Designing an antibody against a bacterial nucleotidyl transferase domain

The target is a bacterial protein containing a polymerase nucleotidyl transferase domain. The site is mostly helical, with Arg51 and Asp54 in loops, and the binder is an antibody variable fragment.

Let me set out the sequences first.

Target: MGKQEVINIIRDTKPELAIRYGVERLGLFGSYVRGQQRKRSDIDILVSFNREIDLFDFVDLREYLEARLQHKVDLVMESALKPAIGKRILAEVEYV

Starting design: VH: EVQLVESGGGLVQPGGSLRLSCAASGYTSSSLALHWVRQAPGKGLEWIGGILIGFGTTIFSPKFKGRFTISADTSKNTAYLQMNSLRAEDTAVYYCARVLPFYKLAYWGQGTLVTVSS VL: DIQMTQSPSSLSASVGDRVTITCRASSSDIRLFVHWYQQKPGKAPKLLIYSTSILASGVPSRFSGSRSGTDFTLTISSLQPEDFATYYCQQHRGWSTPGTFGQGTKVEIK

In silico complex, binder last:
């Protein structure tokens, strides 16, 4: 599965995820955005929300994305980024 | 395919305690969301609460908070329902269910019967 | 909590009939969704429809779900003998944990 295929899938889901989880932004980062992914690479996804979300909601969303993408997803909240790592992620992220 | 097996049901006297188990297999996620639902004979479904096994985080219906507790053993992919101060109205079949996205109860165990009787 | 009032409590119908079951919510929240479950005697419930209108895997296309205002409807377009069961709705509002179940509708085949 390539970068553009992942982008198309998550773009298609974004309206529903906004209603269900309050998803504001979704972005692809990591090996998939750099074109360096392997067959078993986790898909790195950055998410922001327009409201507070609990751990049950976060796990539910991650499982949804894993089912749609048929891959493990490393789901990262933008609000939980540490300063140094967050700077790198935000520099490469491609929002959908 | 996820399989869920409840166990630990049986006959217990009023005021007694019982611990139910829900063993999950076929699940590959690092966190497993399970909910407990009961059904008294001839009655409808009643949600009790749930747990994220990998984190130990729980939620409860306000009706059951305080008398029932939910816990898990992550190494066994097993959730537990501890029921204390049991009453006749707690007689029911107790199900566990695998929660999938949008909080749907997609896979259910076969249930375990708890009978609270003198 | 959002209350779900399910109606009717029971009904009898013939094979081939169109059957509708309604759950009315106490809230008009646009983010409210309903799941539908089928339960046969002595068996665990089975998910039929989730998120109001999406068929679960392996569920026949004669089952459908919809919403109009505060009314959520399960429809069986042509009732089959194997559809004898009790049907439950369960409310769901986006980010919250599963809500309450409706009281159930028993469908009896004439």
């Amino acid at each position: 599965m390539g970068k553009q295929e992942v982008i198309n899938i998550i773009r298609d889901t974004k309206p529903e995820l906004a209603i269900r989880y309050g998803v504001e932004r979704l972005g692809l980062f990591g090996s998939y955005v750099r074109g360096q992914q392997r067959k078993r690479s986790d898909i790195d996804i950055l998410v922001s929300f327009n409201r507070e979300i609990d751990l049950f909601d976060f796990v539910d969303l991650r499982e949804y994305l894993e089912a749609r993408l048929q891959h493990k997803v490393d789901l990262v909240m933008e609000s939980a980024l540490k300063p140094a790592i967050g700077k790198r992620i935000l520099a490469e992220v491609e929002y959908v | 395919e996820v399989q869920l097996v409840e166990s630990g049901g049986g006959l217990v006297q009023p005021g007694g305690s019982l611990r139910l188990s829900c063993a999950a297999s076929g699940y590959t996620s690092s966190s497993l969301a399970l909910h407990w639902v009961r059904q008294a004979p001839g009655k409808g479904l009643e949600w009790i609460g749930g747990i994220l096994i990998g984190f130990g985080t729980t939620i409860f219906s306000p009706k059951f908070k305080g008398r029932f507790t939910i816990s898990a053993d992550t190494s066994k992919n097993t959730a537990y329902l501890q029921m204390n101060s049991l009453r006749a109205e707690d007689t029911a079949v107790y199900y566990c269910a695998r929660v999938l996205p949008f909080y749907k109860l997609a896979y259910w165990g076969q249930g375990t019967l708890v009978t609270v009787s003198s | 909590d959002i209350q779900m009032t399910q109606s009717p409590s029971s009904l009898s119908a013939s094979v081939g009939d169109r059957v509708t079951i309604t759950c009315r919510a106490s809230s008009s929240d646009i983010r409210l969704f309903v799941h539908w479950y089928q339960q046969k005697p002595g068996k665990a419930p089975k998910l039929l429809i989730y998120s109001t209108s999406i068929l679960a895997s392996g569920v026949p296309s004669r089952f459908s779900g919809s919403r109009s205002g505060t009314d959520f409807t399960l429809t069986i377009s042509s009732l089959q003998p194997e559809d004898f069961a009790t049907y439950y709705c369960q409310q769901h509002r986006g980010w919250s944990t599963p809500g309450t179940f409706g009281q159930g509708t028993k469908v009896e085949i004439k």

The site's helices supply Glu16, Ile19, Arg20 and Tyr21, and a stretch from Leu55 to Ala67 that mixes hydrophobic and charged side chains. Binder residues are marked HC (heavy chain) or LC (light chain) and numbered sequentially along each chain; unmarked residues belong to the target. All structures and outcomes here are computed predictions of the interface, not measurements.

The first candidate is HC Pro101Arg + LC Gly94Leu. The proline rests on Glu63 and Tyr64, and the glycine grazes Arg20. In a word, the predicted result is worse, and by a wide margin. No reliable pose emerges, so contacts cannot explain the loss. Replacing proline or glycine can alter a loop's shape, and either edit could be responsible.

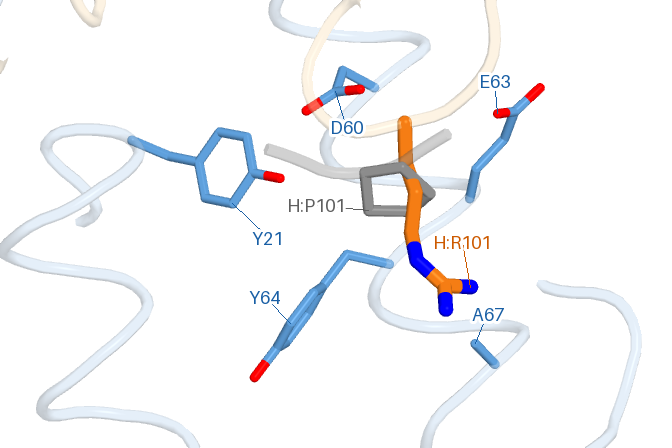
HC Pro101Arg near Glu63 and Tyr64, with the old side chain gray, the new one orange and target residues blue. Dashes in these pictures mark polar contacts in a single prediction; only those that persist from model to model count as bonds in the text.

In HC Ser31Glu + HC Leu52Ile, the serine lies against Val59, and the leucine against Leu55, Phe56 and Val59. In terms of predicted binding, this is neither a gain nor a loss. The glutamate forms a salt bridge with Arg62, and the isoleucine keeps the same hydrophobic partners. An exposed salt bridge may barely repay the cost of displacing water.

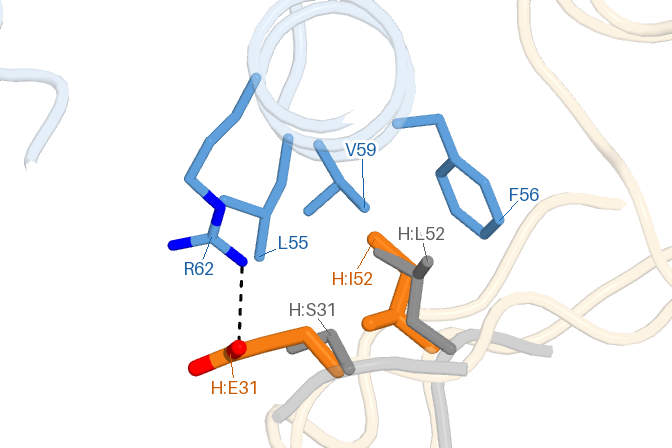
HC Ser31Glu + HC Leu52Ile with Leu55, Phe56, Val59 and Arg62.

HC Leu100Tyr replaces a leucine that only brushes Asp60. Relative to the best design so far, it is expected to bind about the same. The tyrosine merely skims Asp60 and Glu63, while HC Ser31 loses contact with Val59. The ring apparently finds little to pack against.

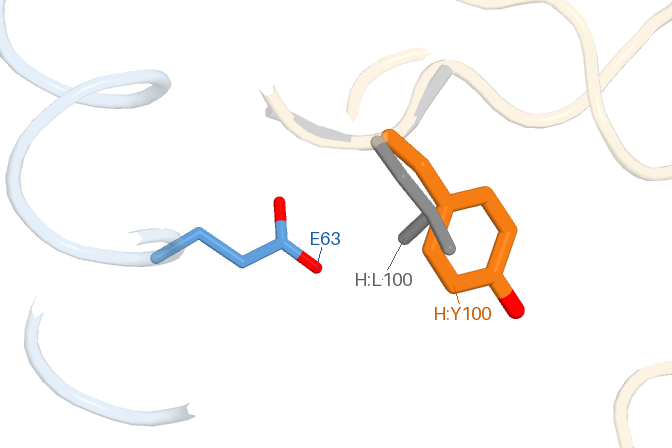
HC Leu100Tyr beside Glu63.

Next comes HC Ile59Thr + HC Tyr103Glu. The isoleucine sits on Phe56; the tyrosine packs against Phe56, Asp57 and Asp60 and hydrogen-bonds to the side chain and backbone of Asp57. The computed verdict is greatly reduced binding. The pose shifts, and although the threonine still meets Phe56, the glutamate makes no lasting contact. Repulsion from the two aspartates is a plausible cause.

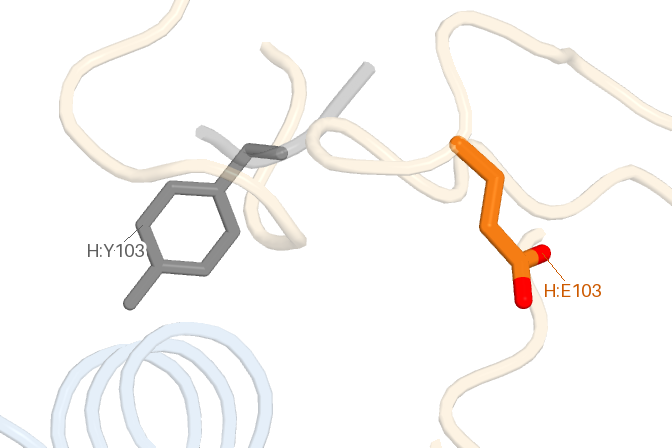
HC Tyr103Glu, with the earlier binder laid onto the new pose and no target residue close enough to draw.

HC Ile59Leu + HC Tyr103Asp alters the same isoleucine on Phe56 and the same tyrosine beside Asp57 and Asp60. The prediction, in short, is far worse. No trustworthy pose is found. Since isoleucine to leucine is a mild change, suspicion again falls on an acid facing acids, though neither edit is tested alone.

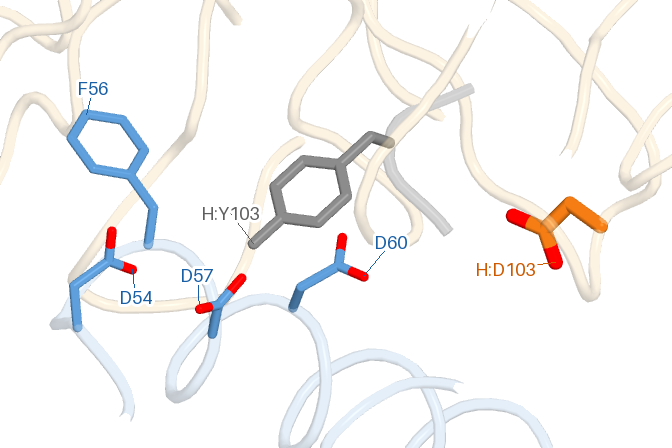
HC Tyr103Asp laid onto the earlier design's pose, near Asp54, Phe56, Asp57 and Asp60.

HC Val99His + HC Pro101Asn changes a valine at the fringe of Glu63 and the proline on Glu63 and Tyr64. For modelled binding, this is a step backward. The histidine reaches Phe56, the asparagine keeps the proline's partners, and HC Tyr103 gains a backbone hydrogen bond to Asp60. These contacts do not explain the decline.

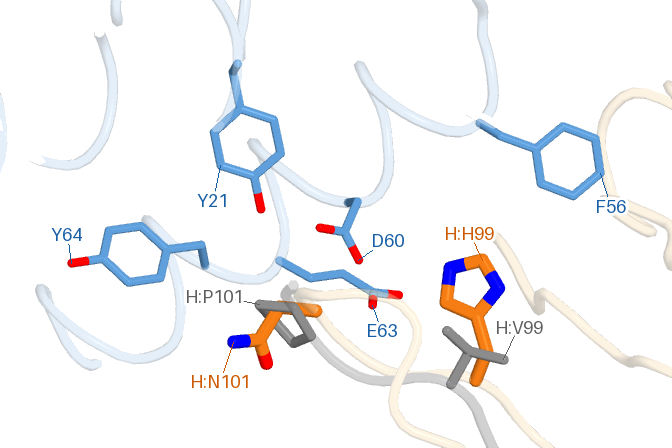
HC Val99His + HC Pro101Asn with Phe56, Asp60, Glu63 and Tyr64.

LC Trp95Ser replaces a tryptophan that lies on Arg51 and shares a backbone-to-backbone hydrogen bond with Arg20. This candidate is predicted to bind better than the best design so far. The serine only grazes Asp57, but its neighbor LC Ser96 now packs against Phe56. Removing the bulky ring may let the loop settle more comfortably. The edit is carried forward.

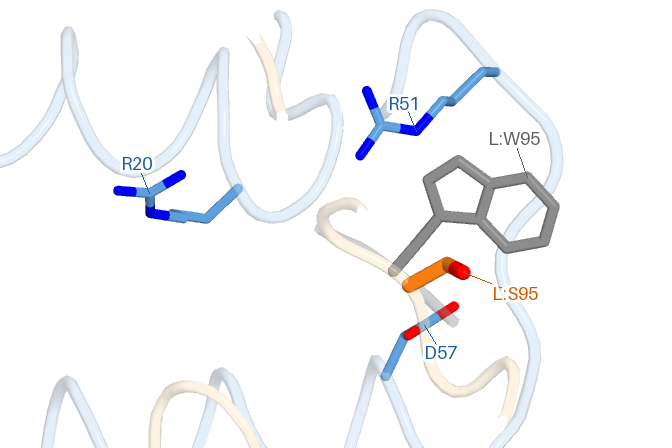
LC Trp95Ser with Arg20, Arg51 and Asp57.

In LC Arg31Gln + LC Gly94Gln, the arginine sits near the like-charged Arg51, and the glycine brushes Arg20 and Arg51. The modelled verdict is essentially unchanged binding. LC Gln31 skims Ile19 and Arg51, while LC Gln94 packs against Arg51 and hydrogen-bonds to it. Arg51 may be too exposed for either the bond or the relief of repulsion to matter much.

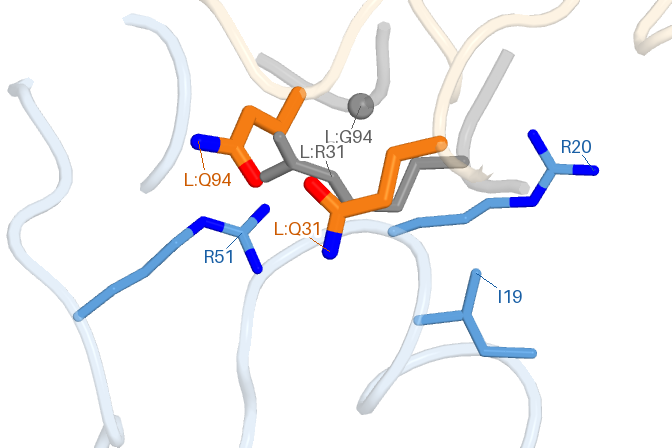
LC Arg31Gln + LC Gly94Gln with Ile19, Arg20 and Arg51.

LC Arg31His + LC Ser95Asp changes that arginine near Arg51 again, along with the serine that grazes Asp57. Summed up in a word, the prediction is neutral. The histidine makes glancing contact with Ile19, and the aspartate with Asp57. An acid is probably tolerated here because it stays at the margin.

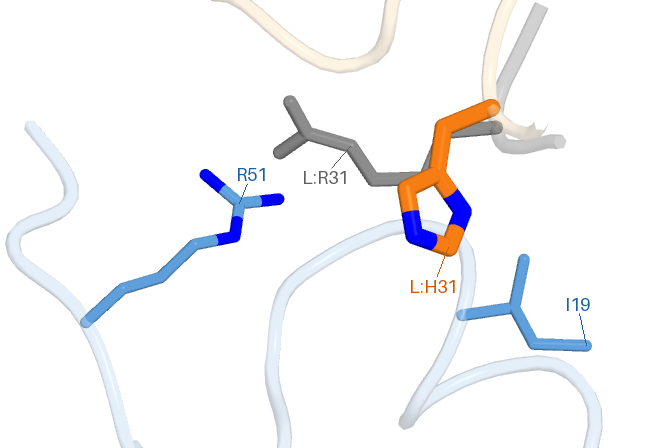
LC Arg31His near Ile19 and Arg51.

HC Tyr103Phe + HC Leu105Phe follows. The tyrosine now packs against Tyr21 and Asp60 and hydrogen-bonds to Asp57; the leucine has no stable contact. Predicted binding neither gains nor loses ground. HC Phe103 lies against Phe56, Asp57 and Asp60, and HC Phe105 stays clear of the target. LC Arg31 gains Ile19 as LC Ser96 loses Phe56. Ring packing seems able to make up for the missing hydroxyl.

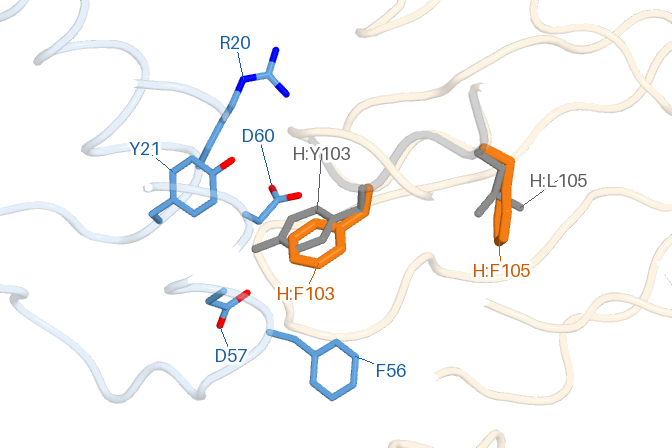
HC Tyr103Phe + HC Leu105Phe with Tyr21, Phe56, Asp57 and Asp60.

LC Arg31Gly + LC Ser95Thr returns to the arginine near Arg51 and the serine at the edge of Asp57. Binding is expected to match that of the best design so far. The glycine just reaches Ile19, and the threonine just reaches Asp57. With glutamine, histidine and glycine all tolerated, the side chain at LC position 31 appears to contribute little.

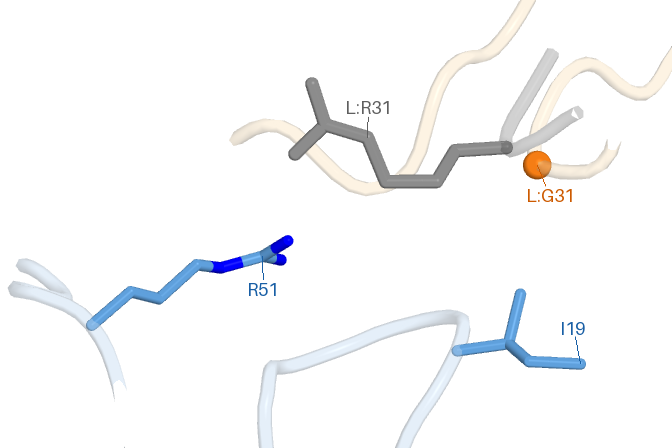
LC Arg31Gly near Ile19 and Arg51.

In HC Leu100Glu + HC Tyr103His, the leucine skims Asp60 and Glu63, while the tyrosine touches Tyr21 and Asp60 and hydrogen-bonds to Asp57. The verdict is improved predicted binding. The histidine keeps a hydrogen bond to Asp57, packs against both aspartates and adds a backbone hydrogen bond to Asp60; the glutamate remains peripheral. A compact polar ring plausibly suits this acidic patch, but the credit cannot be divided. Both edits are kept.

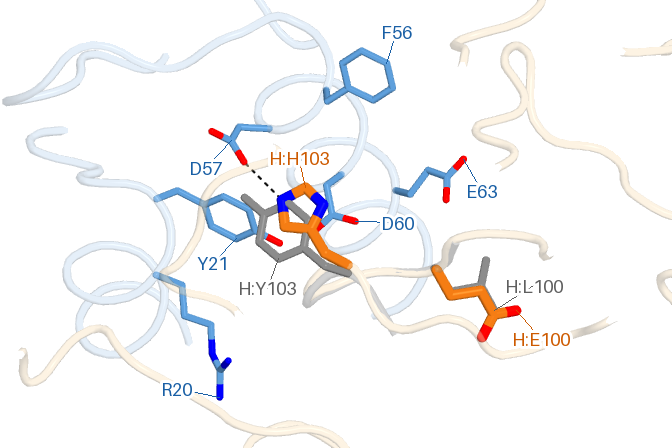
HC Leu100Glu + HC Tyr103His with Tyr21, Asp57, Asp60 and Glu63.

HC Ile53Leu + HC Pro101Tyr changes an isoleucine without stable target contact and the proline on Glu63 and Tyr64. In a word, the computed outcome is better. The leucine also stays off the target, while the tyrosine extends the packing to Ala67 and makes a backbone hydrogen bond to Glu63. Elsewhere, LC Ser95 gains a hydrogen bond to Asp57, though HC Phe102 loses one to Tyr21, LC Ser96 loses one to Asp54, and LC Phe33 leaves Ile19. A broad ring may cover this helix better than proline, arginine or asparagine, although each substitution came with a second edit. Both edits are carried forward.

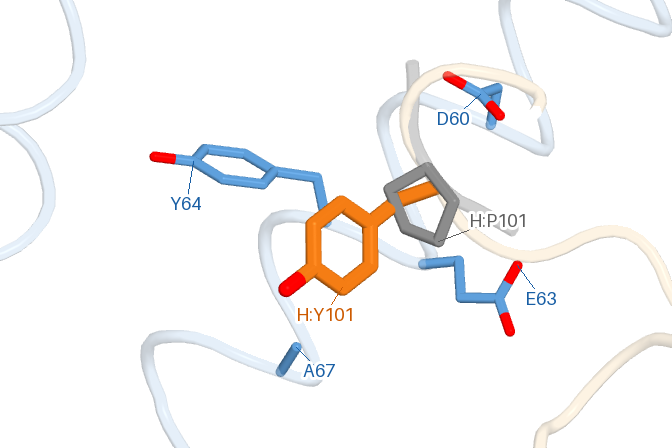
HC Pro101Tyr with Asp60, Glu63, Tyr64 and Ala67.

In HC Val99Thr + LC Gly94Phe, the valine brushes Glu63 and the glycine now brushes Asp57. In terms of modelled binding, the pair is level with the best design so far. The threonine makes no lasting contact, but the phenylalanine spreads over Arg20, Tyr21, Arg51, Ile53 and Asp57. HC Ser30 and HC Ser31 lose their hydrogen bonds to Arg62, and LC Ser95 trades its bond to Asp57 for one to the Glu52 backbone. Gains and losses may cancel.

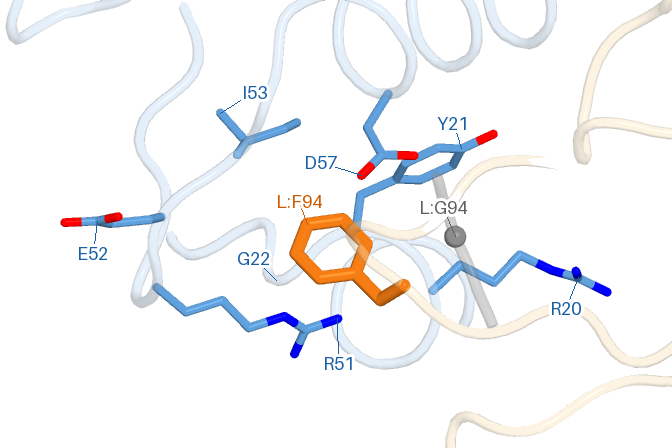
LC Gly94Phe with Arg20, Tyr21, Arg51, Ile53 and Asp57.

HC Ser31Thr alters a serine that now hydrogen-bonds to Arg62. Compared with the best design so far, it is predicted to bind similarly. The threonine keeps that bond and adds packing on Val59. LC Ser96 gains Asp54 and Phe56, but HC Ser30 and LC Ser95 lose hydrogen bonds to Arg62 and Asp57, so the contacts seem merely redistributed.

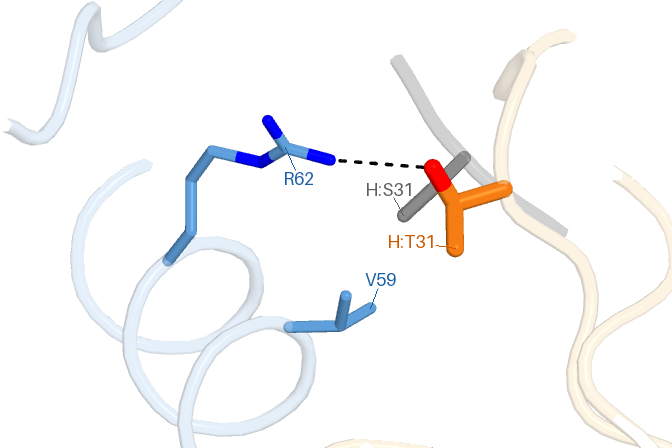
HC Ser31Thr with Val59 and Arg62.

HC Ser29His replaces a serine at the edge of Glu63 and Glu66. The computed verdict is little change in binding. The histidine finds no stable partner, and HC Ser30 loses its hydrogen bond to Arg62, which suggests that this rim contributes little.

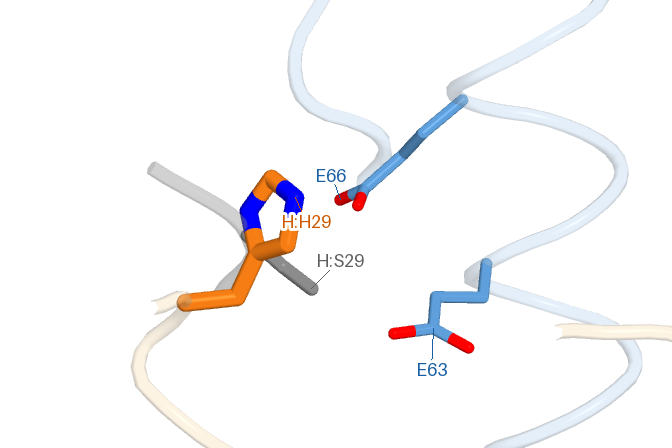
HC Ser29His near Glu63 and Glu66.

HC Thr57Tyr changes a threonine resting on Phe56. The one-word prediction is neutral. The tyrosine covers Asp54, Leu55 and Phe56, and among other shifts HC Ala33 reaches Phe56 while LC Ser95 loses its hydrogen bond to Asp57. This hydrophobic patch may already be adequately covered.

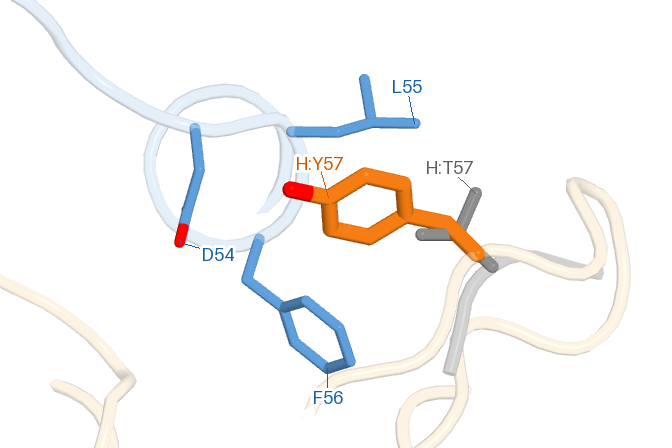
HC Thr57Tyr with Asp54, Leu55 and Phe56.

In HC Phe102Ser + LC Arg31Gly, the phenylalanine packs against Arg20, Tyr21 and Tyr64, with a backbone hydrogen bond to Asp60; the arginine touches Ile19 and lies near Arg51. For predicted binding, this is a large step backward. The serine keeps the backbone bond and hydrogen-bonds to Arg20, but the ring's packing is gone, and the glycine only skims Ile19. HC Ser30 and LC Ser95 also lose hydrogen bonds. Since LC Arg31Gly was tolerated in an earlier pair, the missing ring is the likelier cause.

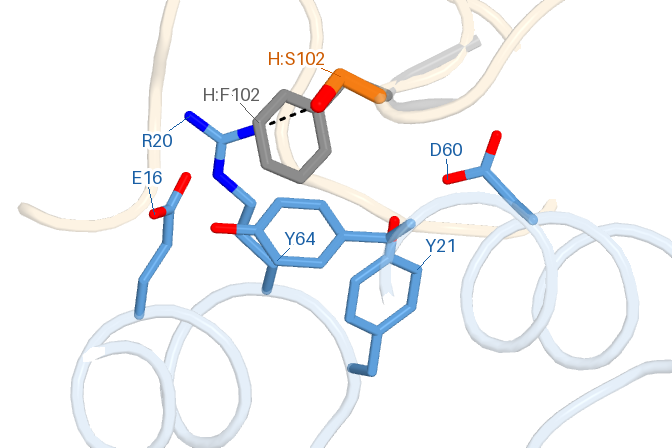
HC Phe102Ser with Arg20, Tyr21, Asp60 and Tyr64.

The best design overall carries HC Ile53Leu + HC Leu100Glu + HC Pro101Tyr + HC Tyr103His + LC Trp95Ser. Its interface is modelled with confidence, and it is predicted to bind far better than the starting design.

Final design: VH: EVQLVESGGGLVQPGGSLRLSCAASGYTSSSLALHWVRQAPGKGLEWIGGILLGFGTTIFSPKFKGRFTISADTSKNTAYLQMNSLRAEDTAVYYCARVEYFHKLAYWGQGTLVTVSS VL: DIQMTQSPSSLSASVGDRVTITCRASSSDIRLFVHWYQQKPGKAPKLLIYSTSILASGVPSRFSGSRSGTDFTLTISSLQPEDFATYYCQQHRGSSTPGTFGQGTKVEIK

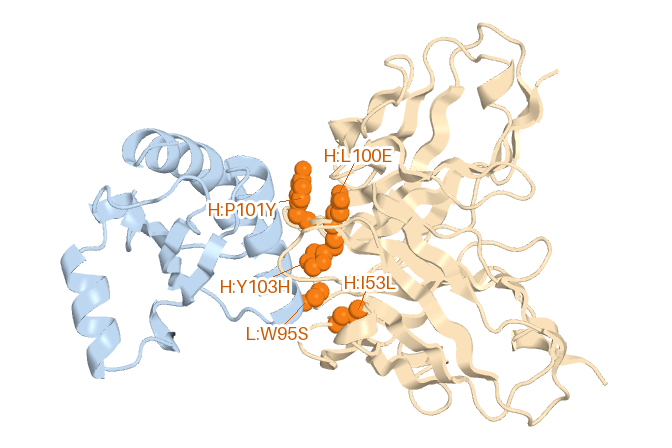
The whole final complex, with the target pale blue, the binder pale orange and the side chains that differ from the start as orange spheres.

Against this target, the predictions favor three consecutive rings in the third HC loop: tyrosine at 101 over Glu63, Tyr64 and Ala67, phenylalanine at 102 against Arg20, Tyr21 and Tyr64, and an aromatic residue at 103 facing Asp57 and Asp60, with histidine in the best design. They also favor a small residue over tryptophan at LC position 95, where serine finally hydrogen-bonds to Asp54 and Asp57 and packs against Phe56.

Around this core, HC Leu52, HC Phe55, HC Thr57 and HC Ile59 together cover Leu55, Phe56 and Val59. HC Arg98 pairs with Glu63, and LC Phe33 and LC Ser51 engage Arg20. Of these, only HC positions 52, 57 and 59 are varied, so the needs of the others remain untested.

Although the evidence comes from paired edits, the predictions argue against an acid at HC position 103, the loss of the ring at HC position 102 and, less firmly, arginine or asparagine at HC position 101. Added contacts with Arg51, Arg62 or the already covered hydrophobic patch bring no clear predicted gain.